# A nanobody against a Spirochaetales cupin

The target is a cupin domain-containing protein from Spirochaetales: MSMNYFFDKDIEAFDLSDKSKRKTIAHGKNLTTCHLYFEAGGIGEPHKHPQTQVTIVLSGRFEFTLNGDTVLLSSGDSVYIPGNAEHSLVCLEKGELIDVFTPEREDLI

The starting nanobody, numbered sequentially along its chain: QVQLVESGGGLVQVGGSLRLSCVVSGSVSFLGPIGWYRQAPGKRREMVADIIGRLVTNYAGSVKGRFTISRDNAKKTSYLQMNNVKPEDTGVYYCRLDSDGDYWGQGTQVTVSS

Predicted complex (target, then binder):
Amino acid sequence: MSMNYFFDKDIEAFDLSDKSKRKTIAHGKNLTTCHLYFEAGGIGEPHKHPQTQVTIVLSGRFEFTLNGDTVLLSSGDSVYIPGNAEHSLVCLEKGELIDVFTPEREDLI
Amino acid sequence: QVQLVESGGGLVQVGGSLRLSCVVSGSVSFLGPIGWYRQAPGKRREMVADIIGRLVTNYAGSVKGRFTISRDNAKKTSYLQMNNVKPEDTGVYYCRLDSDGDYWGQGTQVTVSS
Repeated sequence: MSMNYFFDKDIEAFDLSDKSKRKTIAHGKNLTTCHLYFEAGGIGEPHKHPQTQVTIVLSGRFEFTLNGDTVLLSSGDSVYIPGNAEHSLVCLEKGELIDVFTPEREDLI
Repeated sequence: QVQLVESGGGLVQVGGSLRLSCVVSGSVSFLGPIGWYRQAPGKRREMVADIIGRLVTNYAGSVKGRFTISRDNAKKTSYLQMNNVKPEDTGVYYCRLDSDGDYWGQGTQVTVSS
């Protein structure tokens, strides 16, 4: 068994709300990756963390706010979130995101 | 504690206009969907309008073209502009915020008279 392979069928989702859930997928000491699922109207609450984050939109439409500036993101779009930058989102159309953090987010593993 | 307070209700003549406001206060994110519902005497509470983010609005067929929902996130306030009102618009209007929970206001009475 390789500690570097993470199979989706073996990962249980964590319910964030009735409109959102998260799977912690590939991760290690230097990097945590999460797969997020949102229904329309689901929100990512305003928050910040010391880790640098990249968010990649796989599908759907999102209003994404970074340090008070709101932009529309859709499939293929991404955002670079510096450490300790406040960010939040609203899902406009059902969709999915990948979040990547460096260094690891121990609280998500 | 989260509180939603509607205002702007009252008596309005058929064909007239009225603007309702809903101010949200307390420890809650004003990011989730916000909407307006109404209940006429002897009827179920029905959706009138809602808005997701800044861009996605939905209206009941009976009010489309006459009512406009908006939100001001800086003021944590939603507005319902009611134009060309009709007798069937009479009822108690409630504001709803769908956030980390489902929050409702106490309602404001709108009465349309001829």

All structures and effects here come from computation, and none from experiment.

## CDR2 and the target's strands

We begin with glutamine in place of Gly53 in the binder's CDR2, and predicted affinity decreases sharply. Glycine only grazes the target's Glu63, Val90 and Leu92, and with glutamine the complex has no reliable pose. A glycine with so little contact can still matter, perhaps because a side chain would not fit, or because the loop needs its backbone freedom.

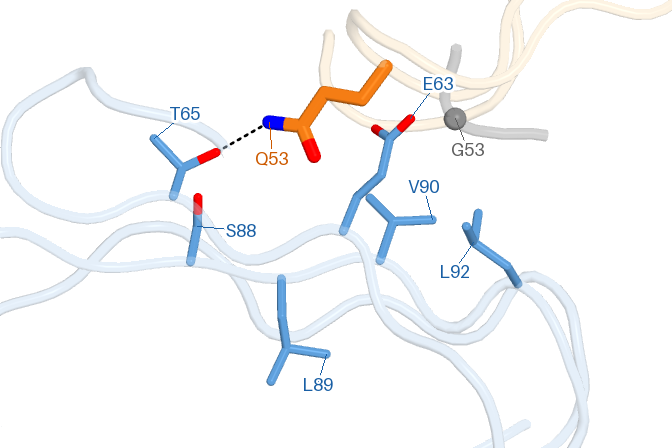
Glutamine in place of Gly53 near target Glu63, Val90 and Leu92, with the old side chain gray, the new one orange and target residues blue. In every panel, a dashed line is a polar contact in that particular model; a bond that most other predictions lack is treated as absent in the text.

Next door, leucine in place of Arg54 makes a far poorer predicted binder. Arginine rests against the target's Glu63 and hydrogen-bonds to it through the backbone, while the leucine variant cannot be placed with confidence. Leucine keeps the backbone groups, but its greasy side chain may be a poor neighbor for a carboxylate.

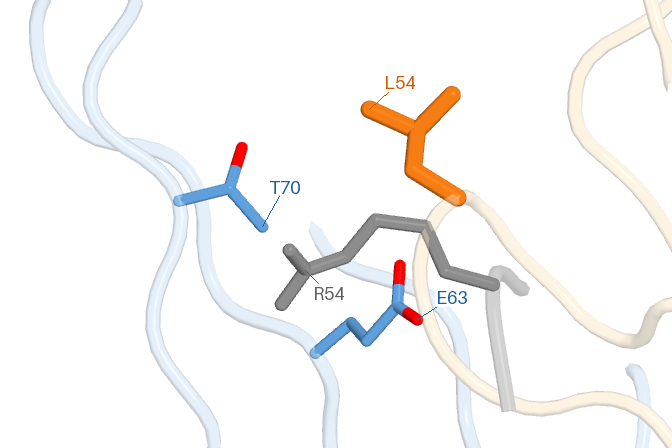
Leucine in place of Arg54, with target Glu63 and Thr70.

With arginine in place of Gly53, the nanobody is predicted to bind much more weakly. Glycine's light contacts give way to an uncertain pose. We might expect a positive charge to suit the target's Glu63, but any attraction seems unable to pay for adding a side chain here.

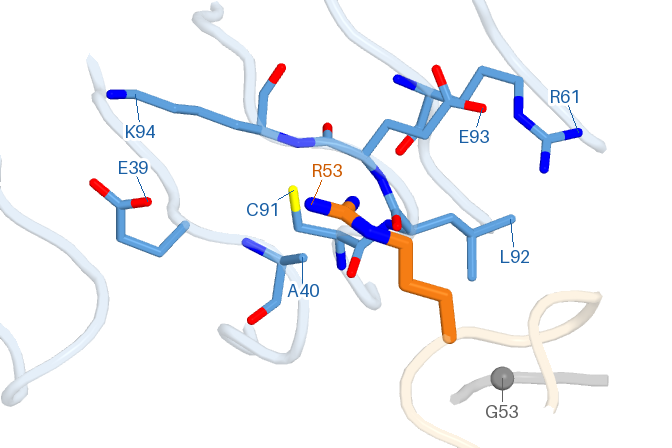
Arginine in place of Gly53, overlaid on the earlier design's pose, with target Arg61, Leu92 and Glu93.

Asparagine in place of Ile52 brings a large decrease in predicted affinity. Isoleucine lies against the target's Leu92, a hydrophobic pairing, and without it no convincing complex emerges. Asparagine is similar in size, but its amide wants hydrogen-bond partners that a leucine side chain cannot offer.

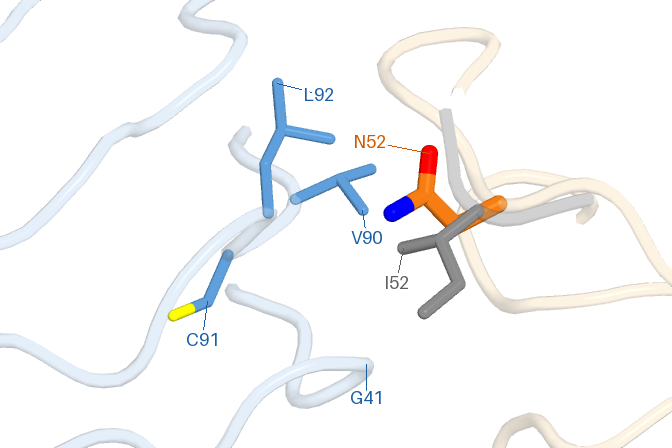
Asparagine in place of Ile52, overlaid on the earlier design's pose, with target Gly41, Val90 and Leu92.

## Around target Lys19 and Glu63

In CDR3, tryptophan in place of Asp98 is predicted to bind worse. Aspartate forms a salt bridge with Lys19, in a loop of the target. The neutral ring cannot reproduce that pairing, which may be why this variant has no dependable pose. The starting design remains the current lead, the one on which each new swap is made.

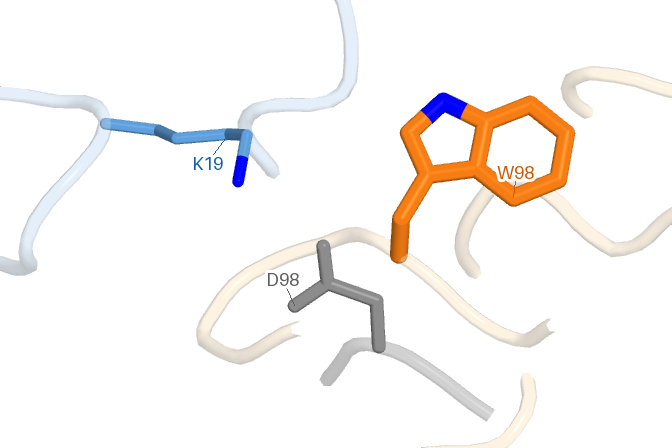
Tryptophan in place of Asp98, with target Lys19.

Now we take threonine in place of Arg54, and predicted affinity increases. The backbone hydrogen bond and the packing with the target's Glu63 both survive, and threonine adds a hydrogen bond to that same glutamate. A short side chain probably presents its hydroxyl with little freedom to lose, whereas arginine, for all its charge, makes no salt bridge in the model. This variant becomes the current lead.

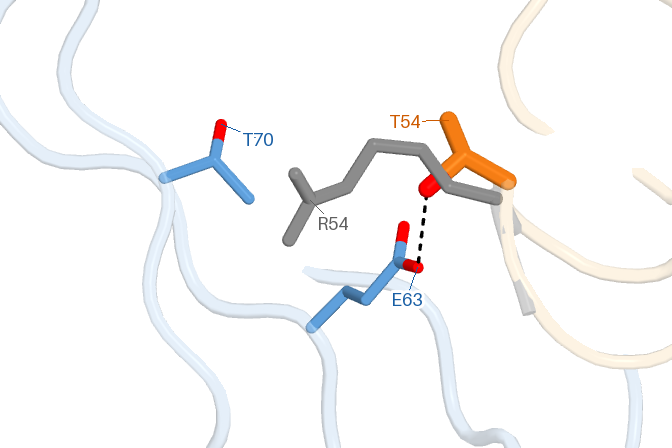
Threonine in place of Arg54, with target Glu63 and Thr70.

Proline in place of Asp98 is a much poorer predicted binder than the current lead. The charge that pairs with the target's Lys19 is gone, and the pose becomes unreliable. Proline also restricts the backbone, so a change in the shape of CDR3 may add to the cost.

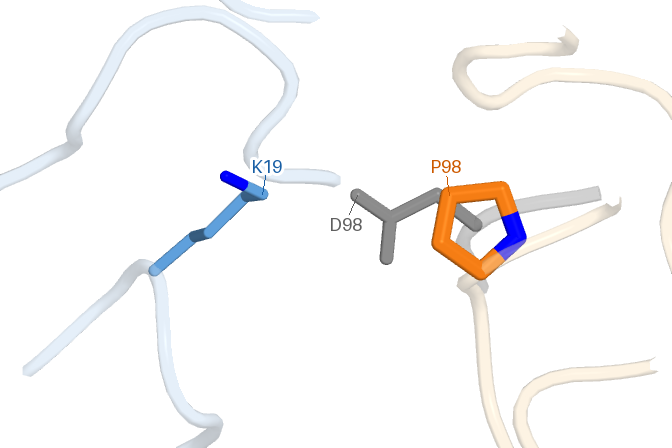
Proline in place of Asp98, with target Lys19.

Glutamate in place of Asp98 leaves predicted affinity about the same. It is one carbon longer and still forms the salt bridge with the target's Lys19, suggesting that the charge matters more than the exact reach. With nothing gained, the current lead keeps aspartate.

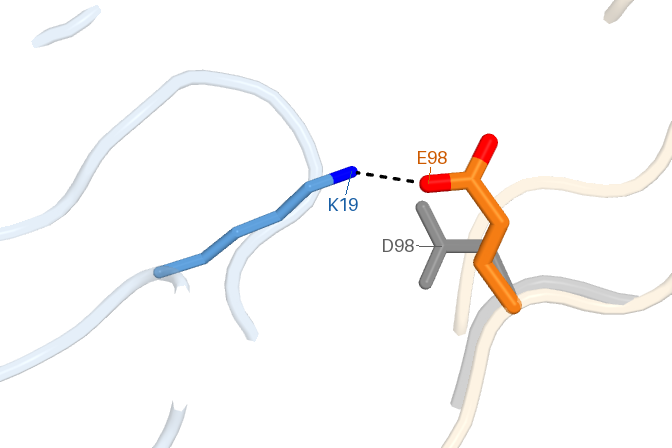
Glutamate in place of Asp98, with target Lys19.

When we put lysine in place of Thr54, predicted affinity decreases steeply. Threonine hydrogen-bonds to and packs against the target's Glu63, while lysine yields no trustworthy pose. An opposite charge is evidently not enough, and the long chain may overshoot its partner. Still, arginine holds a pose in the starting design, and the contacts do not explain that difference.

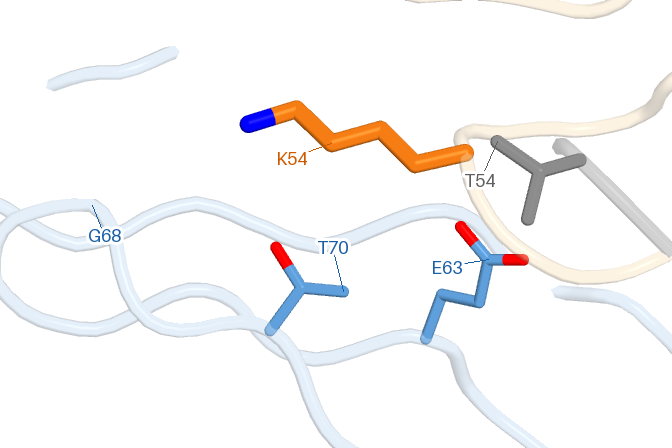
Lysine in place of Thr54, with target Glu63, Gly68 and Thr70.

## CDR1 and CDR2 across the target's surface

Moving to CDR1, phenylalanine in place of Leu31 is predicted to bind far more weakly. In the current lead, leucine nestles against the target's Ile43, Pro46 and Val90, and the phenylalanine variant finds no settled position. Both residues are hydrophobic, so the likely problem is the fit of a larger, rigid ring.

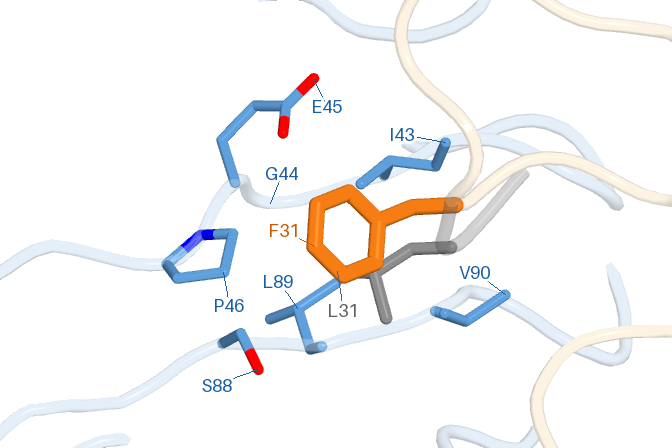
Phenylalanine in place of Leu31, with target Ile43, Pro46 and Val90.

Arginine in place of Leu31 also gives a far poorer predicted binder. Here we do have contacts to compare: arginine makes a hydrogen bond to the target's Ser88, but leucine's packing with Ile43, Pro46 and Val90 is lost. The new polar contact appears to be poor compensation for a snug hydrophobic fit.

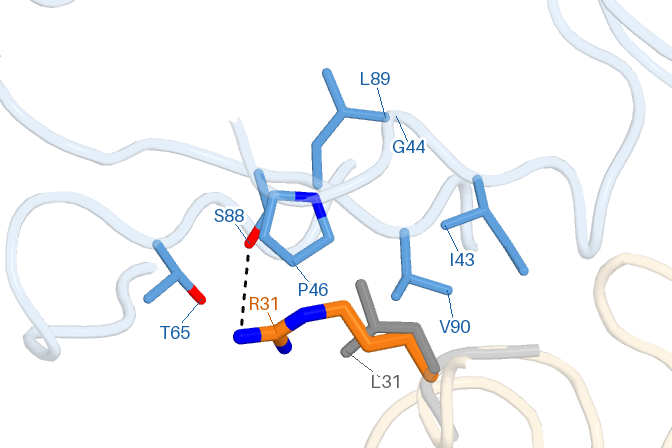
Arginine in place of Leu31, with target Ile43, Pro46, Ser88 and Val90.

With asparagine in place of Thr54, predicted binding is essentially unchanged. Asparagine reproduces threonine's contacts with the target's Glu63, including the backbone and side-chain hydrogen bonds and the packing. An amide serving as well as a hydroxyl supports the idea that this position favors a short hydrogen-bond donor. Threonine stays in the current lead.

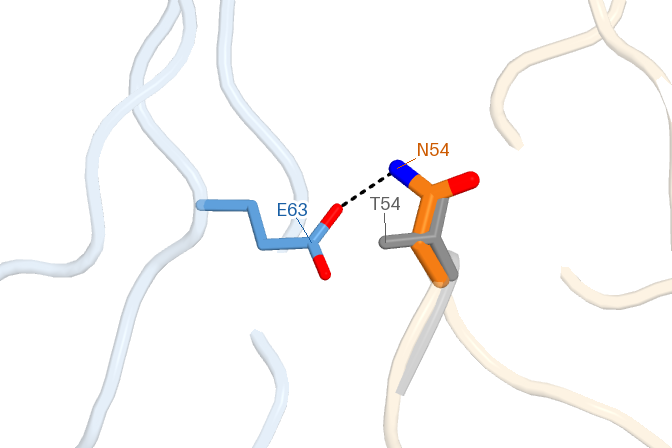
Asparagine in place of Thr54, with target Glu63.

Glutamate in place of Gly53 is predicted to bind much worse. Where glycine brushes the target's Glu63, Val90 and Leu92, glutamate leaves the pose in doubt. Repulsion from Glu63 could contribute, but neutral glutamine and positive arginine also fare badly, so the simpler inference is that the position needs glycine's small size or flexibility.

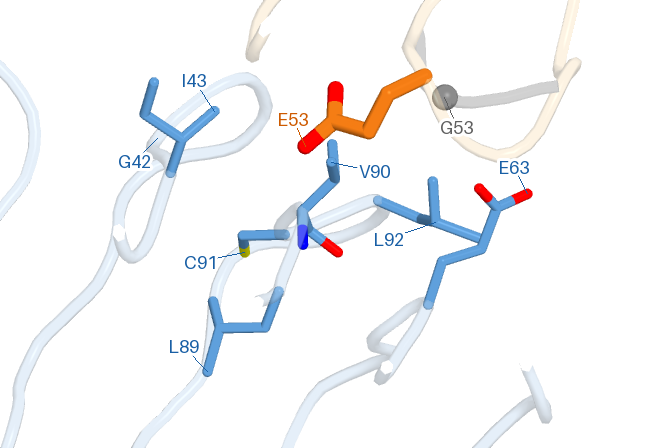
Glutamate in place of Gly53, overlaid on the earlier design's pose, with target Glu63, Val90 and Leu92.

Tyrosine in place of Ser29, in CDR1, is predicted to bind more tightly. Serine hydrogen-bonds to the target's Glu45, and tyrosine trades that bond for packing against Glu45 and Pro46. The binder's Leu31 changes partners too, leaving the target's Pro46 and gaining Leu89. Aromatic rings often sit well against proline, and the broader contact plausibly outweighs the lost bond, although the shift at Leu31 may share in the effect. We carry this variant forward as the current lead, with both Tyr29 and Thr54.

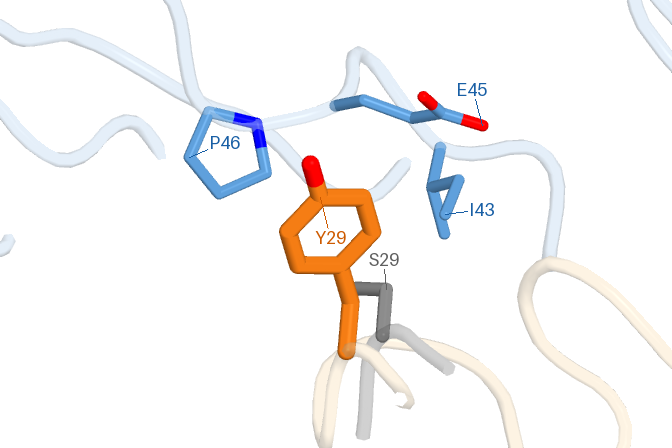
Tyrosine in place of Ser29, with target Ile43, Glu45 and Pro46.

## From target Lys19 to Leu72

Arginine in place of Asp98 causes a large decrease in predicted affinity. The salt bridge with the target's Lys19 disappears, and no clear pose takes its place. Reversing the charge would set two positive groups side by side, and of the residues tried here, only the acidic ones keep the pairing.

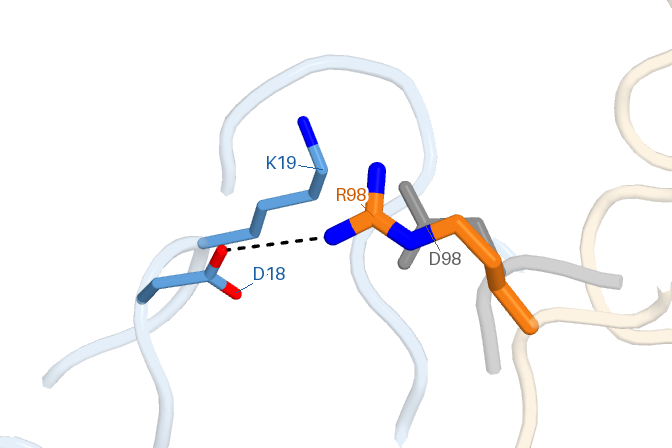
Arginine in place of Asp98, with target Asp18 and Lys19.

Back in CDR1, aspartate in place of Pro33 makes a much poorer predicted binder. Proline sits against the target's Gly41, and the aspartate variant cannot be positioned reliably. Glycine leaves the target's backbone exposed, a flat surface that may suit a compact nonpolar ring better than a carboxylate. Losing proline's rigidity could matter as well.

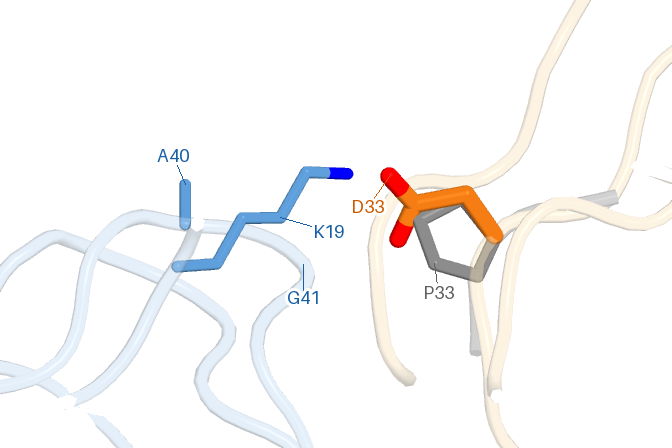
Aspartate in place of Pro33, overlaid on the earlier design's pose, with target Lys19, Ala40 and Gly41.

With tyrosine in place of Gly53, predicted affinity decreases greatly. Glycine's slight contact with the target's Glu63, Val90 and Leu92 again gives way to an unresolved pose. Polar, positive, negative and aromatic side chains all have the same effect, which points to space or backbone geometry. All are fairly large, so we cannot say how alanine would fare.

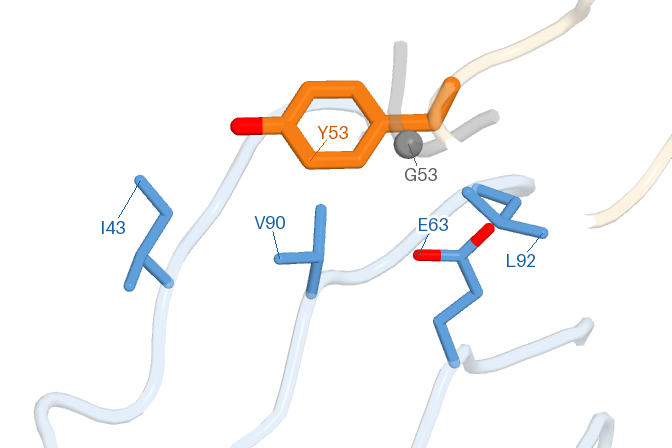
Tyrosine in place of Gly53, with target Ile43, Glu63, Val90 and Leu92.

Leucine in place of Ile52 is predicted to bind far worse. In the current lead, isoleucine touches the target's Ala40 and Leu92. Leucine keeps Ala40 and picks up Gly41, but loses Leu92. The binder's Asp100 also no longer sits close to the like-charged Glu45 of the target, yet that relief does not rescue the variant. These two side chains are isomers, so taken with the asparagine result, this suggests that reaching Leu92 takes the right branching as well as hydrophobicity.

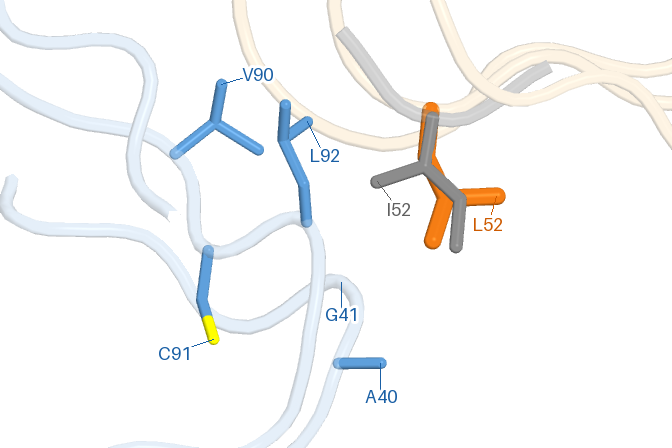
Leucine in place of Ile52, with target Ala40, Gly41 and Leu92.

Glycine in place of Leu55 gives a variant predicted to bind much more weakly. Leucine spans the target's Leu72 and Leu92, and once its side chain is removed there is no credible pose. The swap probably uncovers a hydrophobic patch, and it may loosen CDR2 too.

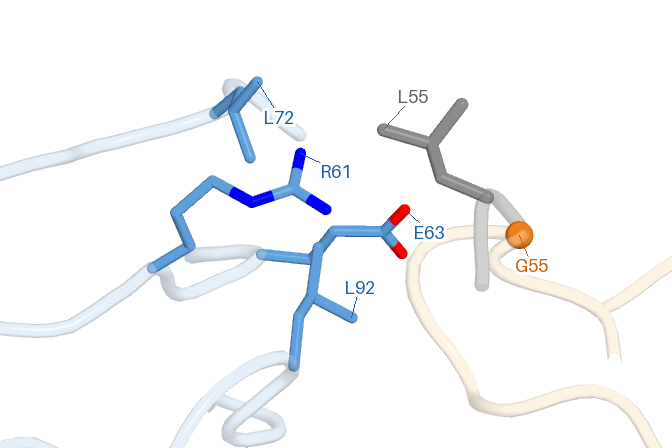
Glycine in place of Leu55, overlaid on the earlier design's pose, with target Arg61, Glu63, Leu72 and Leu92.

## The interface as a whole

The best design overall has threonine in place of Arg54 and tyrosine in place of Ser29. It is predicted to bind far more tightly than the starting nanobody, with moderate confidence in the modelled interface.

Its sequence is: QVQLVESGGGLVQVGGSLRLSCVVSGSVYFLGPIGWYRQAPGKRREMVADIIGTLVTNYAGSVKGRFTISRDNAKKTSYLQMNNVKPEDTGVYYCRLDSDGDYWGQGTQVTVSS

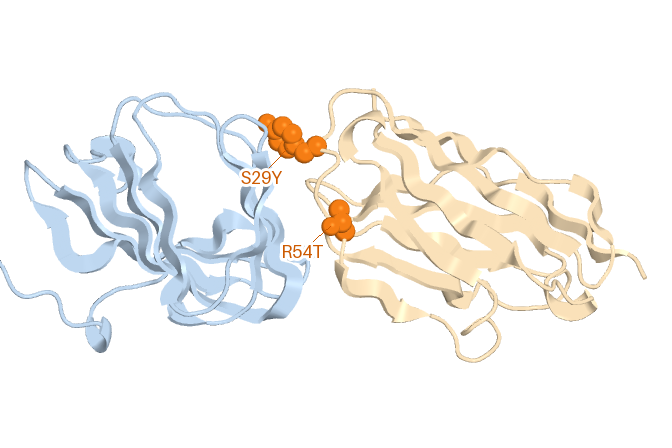
The final complex, with the target pale blue, the binder pale orange and the side chains that differ from the start as orange spheres.

So what does this target want? The predictions favor closely fitted hydrophobic side chains on its strands: the binder's Leu31 against target Ile43, Leu89 and Val90, its Pro33 against Gly41, and its Ile52 and Leu55 around Leu92, with Leu55 also covering Leu72. The binder's Val56 touches Leu92 as well, but is untested. At binder position 29, they favor a tyrosine ring against the target's Glu45 and Pro46.

For the polar contacts, the predictions favor a short donor, threonine or asparagine, at binder position 54 facing target Glu63, and an acid, aspartate or glutamate, at position 98 facing Lys19. The binder's Asp100 remains near the target's Glu45, a possible repulsion that no swap tests directly.

Within the binder, they argue against adding bulk at Gly53, enlarging Leu31, reshaping Ile52, stripping Leu55 or giving up the negative charge at 98. They also disfavor leucine or lysine at 54, and polar or charged side chains at 31, 33 and 52, where a nonpolar fit appears to hold the interface together.